The target is phosphohistidine phosphatase SixA.

Target sequence: MKLLLVRHAIAEDTETFNAAGGGSDALRPLTEAGRKKMRKGANRLRTQLSGIDLLASSPLLRARETADIIARAFGEVPVVERTELDYHAPVEVALGWLEQLPGSGTVLVVGHQPHLGLLAGLLLTGAARPLIAFRKGGAALLEFPDRISAGEGVLHWVLTASQLRSLKQD

Starting binder: SKEEEYKFTAQMLEFAVKSNFPDISSKDLEEYVKEFVEDTGGSISSDAEELYKKLKEYSSKFGLNDDEKVEAVLKELKDP

This is the structural model for those sequences.
């Protein structure tokens, strides 16, 4: 099965959002520029995948908005929110959820740094350590011979958001 | 739990420091993270100026004196 790890796109600056009385950090949204760039990247990513069988997101707004953009690019794929993808959750909890998924198809998850980088370490090496430095809107493609399990992942590629936008168009 | 909070802070800091100071030895990185987490009680200050001062203190202790990279560590810790 294939697993894509995606870091949420460019969000409003944390200090600017807080100074404007923006509320909880969970509500900090993408910027307009971040949404535009993510739409381009998601459309180019569509040429690299046959489809998405499960599209999951952290419940934080910046992650959900990123997932919604990807969902639209892939033909309005339903988005499910998972608290296991919130960066406050231990990466082992995210793994526990991923292990329950079928051993076939394509799964895409939208999350956060450093959570995704540590999760990638766990999936690729068996140890939750800093392995992939995801940039905002960047992605990694992993493949598993069957069900997702620690240390069994094979890394196909890691691309920044700008590299995703540079992929050939259909 | 408090143990989970300490582990989380340690992992975030380890990633941010290694990413911005890739030449730091594994021994120094482990010691930096351990001492920072013990000093802060495993919590990351919501006050950016207070967090920056603490990061600069520990970065300087390990010879990591690039202020732009210390600020990059701060930004990564504040923007998960």
């Amino acid at each position: 099965m294939k697993l894509l790890l995606v870091r949420h796109a460019i969000a409003e600056d944390t200090e600017t959002f807080n100074a404007a009385g923006g509320g909880s950090d969970a509500l900090r949204p993408l910027t307009e520029a971040g949404r535009k760039k993510m739409r381009k990247g998601a459309n180019r990513l569509r040429t690299q995948l046959s489809g998405i069988d499960l599209l999951a997101s952290s419940p934080l707004l910046r992650a959900r908005e990123t997932a919604d953009i990807i969902a639209r690019a892939f033909g309005e794929v339903p988005v499910v929110e998972r608290t296991e993808l919130d960066y406050h959750a231990p990466v082992e909890v995210a793994l526990g959820w991923l292990e329950q998924l079928p051993g076939s198809g394509t799964v895409l998850v939208v999350g956060h740094q450093p959570h995704l980088g540590l999760l990638a370490g766990l999936l690729l090496t068996g140890a939750a350590r800093p392995l992939i430095a995801f940039r905002k809107g960047g992605a990694a493609l992993l493949e598993f011979p069957d069900r997702i399990s620690a240390g069994e992942g094979v890394l196909h590629w890691v691309l920044t958001a700008s590299q995703l936008r540079s992929l050939k168009q259909d | 739990s408090k143990e989970e909070e300490y582990k989380f802070t340690a992992q975030m800091l380890e990633f941010a420091v290694k990413s911005n100071f890739p030449d730091i030895s594994s021994k120094d990185l482990e010691e930096y993270v351990k001492e920072f987490v013990e000093d802060t009680g495993g919590s990351i200050s919501s006050d950016a100026e207070e967090l920056y001062k603490k990061l600069k203190e520990y970065s300087s202790k390990f010879g990591l004196n690039d202020d732009e990279k210390v600020e990059a560590v701060l930004k990564e810790l504040k923007d998960p």

All structures and effects here come from computed predictions and comparisons between them, not from measurements.

Problem 1. Binder E14 rests against target P130, while binder D79 forms salt bridges with target R28 and K136 and a backbone hydrogen bond with R7. How would E14V/D79Q change engagement with the target?

Solution. Predicted engagement weakens greatly, so the starting binder remains the working design. The variant has no reliable pose. Removing a negative charge beside basic target residues is a plausible cause, although E14V may contribute.

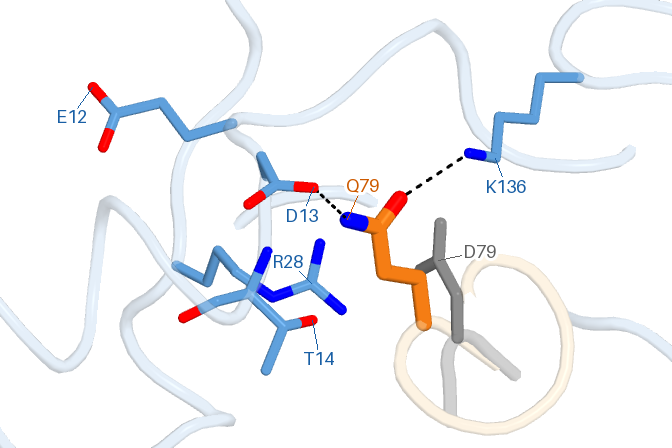
D79Q, with the old side chain gray, the new one orange, and target residues including R28 and K136 blue. The close-ups each come from a single predicted structure, whose polar contacts are dashed; the text goes by what most predictions agree on, which may be fewer bonds.

Problem 2. Binder K7 pairs with target E92, and binder F15 lies against target P114, G117, P130, I132 and A133. Does K7Y/F15L make a weaker binder?

Solution. No, predicted binding is about the same, and neither mutation is kept. Y7 grazes target L118 and A128, L15 retains target P114, P130 and A133, and binder D79 adds packing against target K136. Leucine may preserve enough nonpolar contact to stand in for the ring.

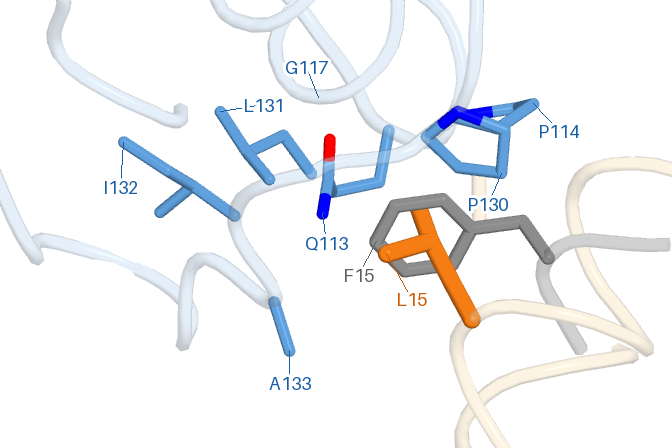
F15L beside target P114, G117, P130, I132 and A133.

Problem 3. Binder K7 bridges to target E92, while binder E76 has no steady partner. If K7P/E76Y were made, would binding suffer?

Solution. Yes, predicted binding suffers, and the pair is dropped. No dependable pose emerges. Proline may disrupt the binder's first helix, but its effect cannot be separated from the tyrosine's.

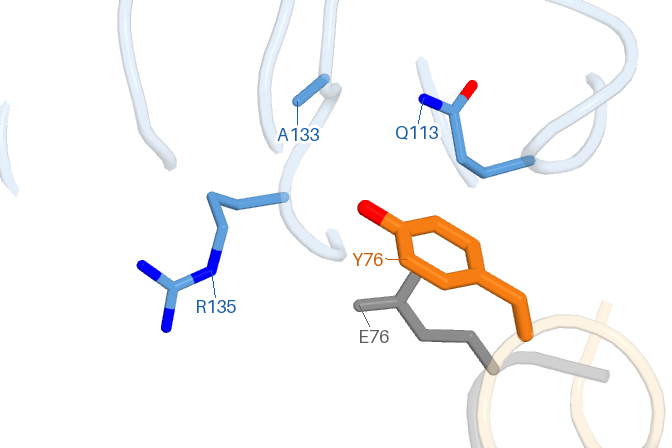
E76Y with target Q113, A133 and R135.

Problem 4. Were the binder to carry K7V alone, replacing the lysine paired with target E92, how would it fare against the working design?

Solution. It is predicted to be on par, and K7 stays. Valine makes no lasting target contact, which suggests that the salt bridge is dispensable.

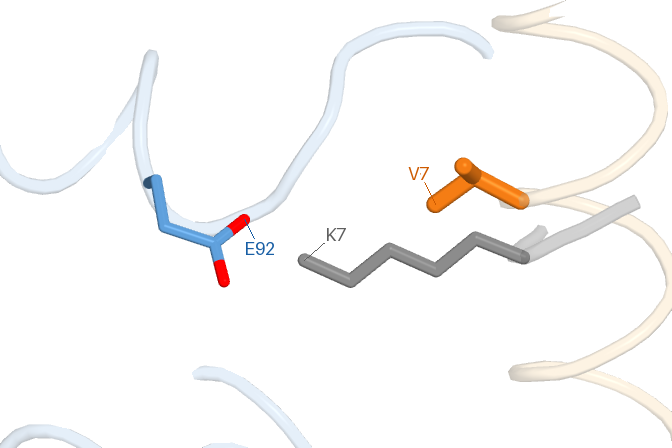
K7V with target E92.

Problem 5. Binder A48, in the third helix, just brushes target E15. Would A48K bind better or worse than the working design?

Solution. Neither: modelled binding is about the same, and the mutation is not adopted at this step. Lysine also only brushes E15, forming no salt bridge despite the opposite charges.

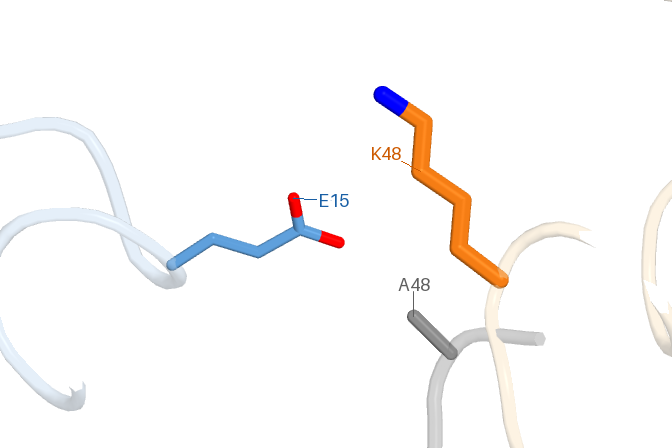
A48K with target E15.

Problem 6. Binder M12 sits against target P114, and binder D79 engages target R7, R28 and K136. What is the predicted binding consequence of M12W/D79Y?

Solution. Decline, and a steep one, so both are discarded. The variant cannot be placed with confidence. Tyrosine removes a charge suited to the basic site, and tryptophan may crowd target P114; either could be responsible.

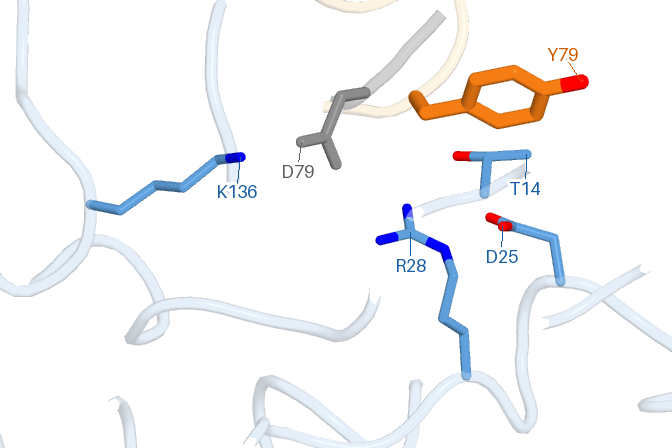
D79Y with target T14, D25, R28 and K136.

Problem 7. Binder E14 contacts target P130, binder S19 and A48 skim target A133 and E15 respectively, and binder T40 has no steady contact. How would E14H/S19T/T40A/A48K change engagement?

Solution. Predicted engagement strengthens, and this becomes the working design. H14 keeps target P130, T19 packs against target R135 and makes a backbone hydrogen bond with it, and A40 remains without a partner. K48 now packs against target E15 and forms a salt bridge. Elsewhere, binder F8 and Q11 reach target P114, and binder E76 pairs with target R7. The broader interface probably helps, but no single mutation can be credited, and A48K alone makes little difference.

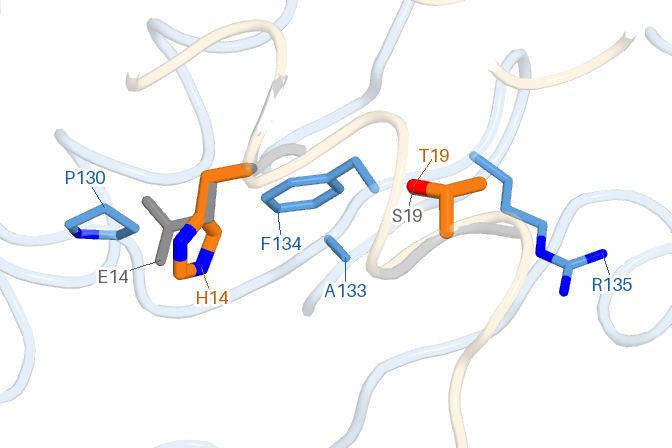
S19T and E14H with target P130, A133, F134 and R135, the earlier binder overlaid on the variant's pose.

Problem 8. Binder F8 touches target Y87 and P114. Binder D79 now pairs with target R28, R62 and K136 and hydrogen-bonds to R7. Does F8Y/D79W make a weaker binder?

Solution. Yes, it is predicted to be far weaker and is set aside. There is no trustworthy pose. A bulky, neutral tryptophan seems poorly matched to the basic cluster, though the added hydroxyl on binder residue 8 could also matter.

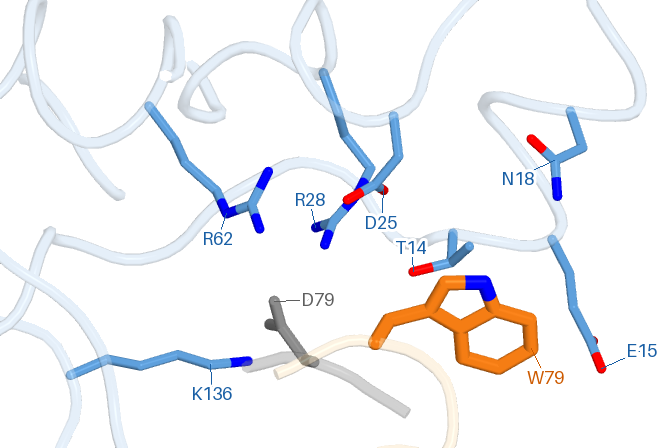
D79W amid target residues including R28, R62 and K136.

Problem 9. Binder F8 contacts target Y87 and P114, binder E76 pairs with target R7, and binder K78 holds target T14 and E15. The binder's terminal P80 rests on target Y87, with backbone hydrogen bonds to target H8, R62 and H112. If F8H/E76V/K78I/P80K were made, would binding suffer?

Solution. Yes, severely in the prediction, and the working design stands. No reliable arrangement is found. Losing charged partners and bringing lysine near target arginines could both hurt, but the mutations cannot be disentangled.

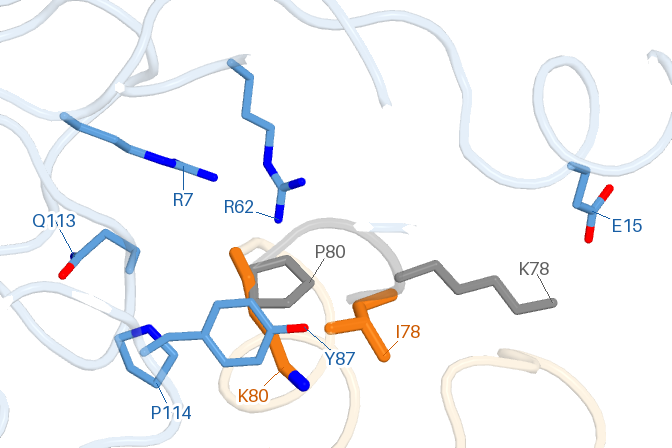
P80K and K78I with target residues including R7, E15, R62 and Y87.

Problem 10. Binder F15 covers the target patch around P114 and I132, while binder P80 meets target H8, R62, Y87 and H112. Were the binder to carry F15M/P80T, how would it fare?

Solution. It is expected to fare far worse than the working design and is not kept. Its placement is uncertain. Since leucine is tolerated at binder position 15 alongside K7Y, suspicion falls more on P80T, though this step does not isolate it.

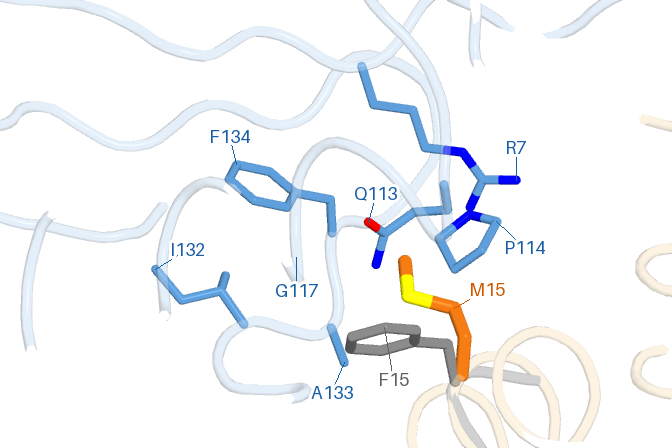
F15M near target P114, G117, I132 and A133, the variant overlaid on the earlier design's pose.

Problem 11. Binder K18 leans on target A133, binder K75 has no steady contact, and binder D79 and P80 occupy the target's basic site around R28 and R62. Would K18F/K75S/D79E/P80S bind better or worse?

Solution. Predicted binding is far worse, and all four are dropped. No convincing pose remains. Glutamate preserves the charge, so its extra length, the loss of proline or the other mutations may be responsible.

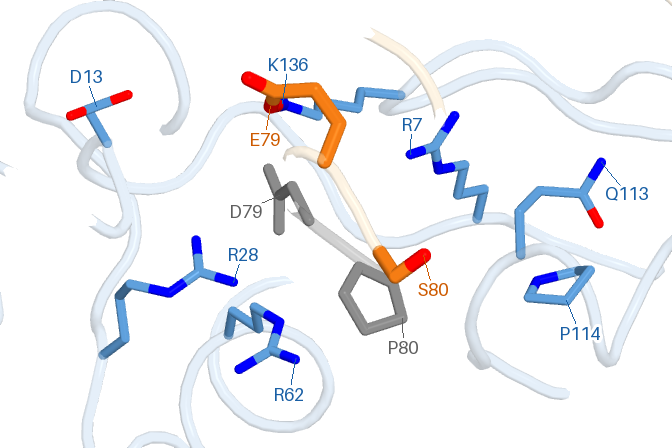
D79E and P80S with target residues including R7, R28, R62 and K136.

Problem 12. Binder Q11 lies against target P114 and L118, while binder L74, in the fourth helix, has no stable target contact. What is the predicted binding consequence of Q11D/L74K?

Solution. Improvement, and both join the working design. D11 keeps the same partners, and K74 grazes target E15. Binder K48 loses its salt bridge to E15, and binder D79 its packing against target K136. These contacts do not explain the gain.

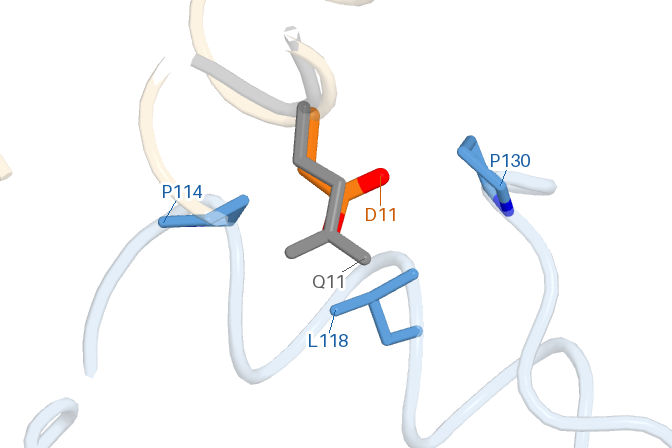
Q11D with target P114, L118 and P130.

Problem 13. Binder S43 sits in a loop without steady target contact. How would S43K change engagement?

Solution. Computed engagement strengthens, and the mutation is carried forward. Lysine finds no steady target partner either, so the contacts leave the reason open.

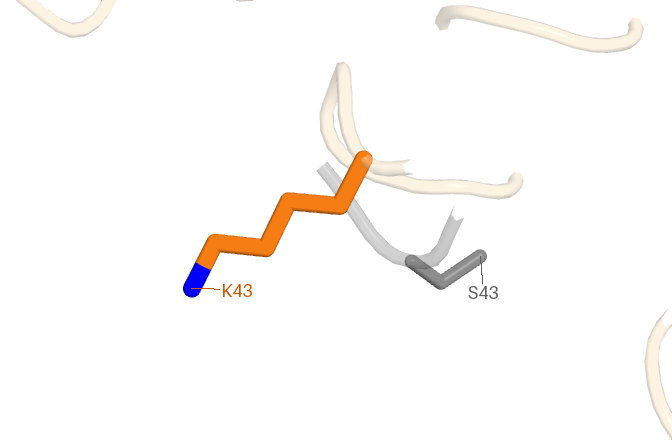
S43K, with no target residue near enough to draw.

Problem 14. Binder P80 rests on target Y87 and makes backbone hydrogen bonds to target H8 and R62. Does P80T alone make a weaker binder?

Solution. Yes, predicted binding is far weaker, and proline stays. This mutation by itself leaves no reliable pose. The proline ring probably both fits against Y87 and holds the binder's terminal backbone in position for hydrogen bonding.

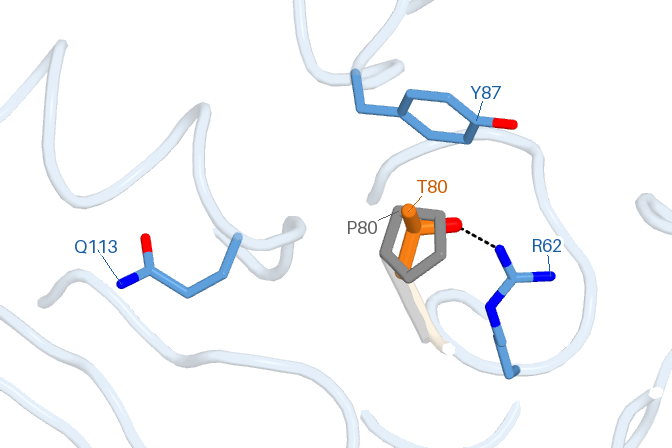
P80T with target R62, Y87 and Q113.

Problem 15. Binder F15 now spans target Q113, P114, G117, P130, I132 and A133. If F15G were made, would binding suffer?

Solution. Yes, modelled binding suffers greatly, and phenylalanine is retained. Glycine only skims target A133. Unlike leucine, it offers no side chain to cover this largely nonpolar patch, and it may also loosen the binder's helix.

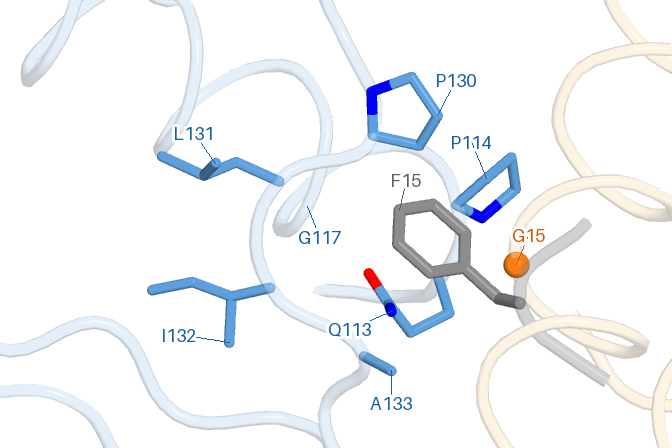
F15G beside target residues including P114, P130, I132 and A133.

Problem 16. Binder D11 touches target P114 and L118, binder M12 also touches P114, binder E76 pairs with target R7, and binder P80 meets target H8, R62 and Y87. Were the binder to carry D11M/M12K/E76D/P80Y, how would it fare?

Solution. It is predicted to fare far worse, leaving the working design unchanged. Its pose is unresolved. Replacing the proline might suffice, judging by P80T, although lysine beside target P114 or the other mutations may add to the cost.

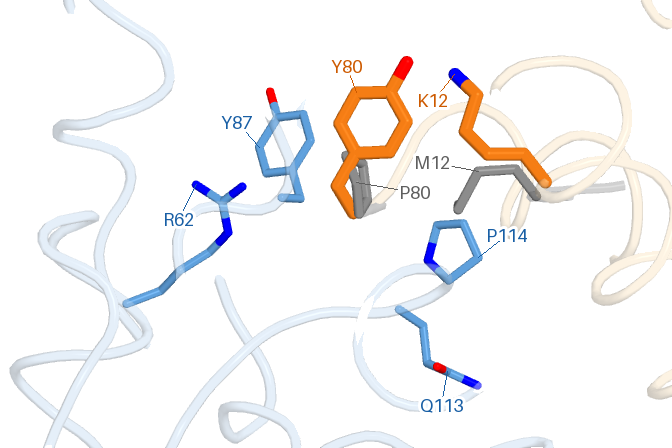
P80Y and M12K with target R62, Y87, Q113 and P114.

The best design carries Q11D/E14H/S19T/T40A/S43K/A48K/L74K. It has a confidently modelled interface and is predicted to bind far better than the starting binder.

Final binder: SKEEEYKFTADMLHFAVKTNFPDISSKDLEEYVKEFVEDAGGKISSDKEELYKKLKEYSSKFGLNDDEKVEAVKKELKDP

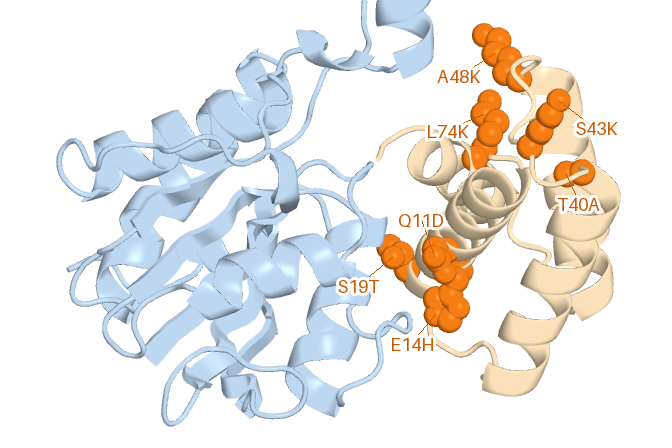
The final complex, with the target pale blue, the binder pale orange, and side chains that differ from the start as orange spheres.

The predictions favor a binder ending in aspartate and proline. Binder D79 offers negative charge to target R28 and K136, while binder P80 fits against target Y87 and hydrogen-bonds to target H8 and R62. Every variant altering either fares far worse, though only P80 is tested alone. Nearby, binder E76 and K78 complement the charges of target R7 and E15.

Along the binder's first helix, the predictions favor a sizeable hydrophobic side chain at position 15, with nonpolar F8 and M12 retained against target P114. Binder D11, H14 and T19 line this surface, and binder K48 meets target E15, but their benefits appear only in combinations. Lysine at binder position 43 is favored without steady contact, while the salt bridge from binder position 7 seems optional. The changes to avoid are replacing the terminal pair, stripping the side chain from position 15 and, less certainly, putting proline into the first helix.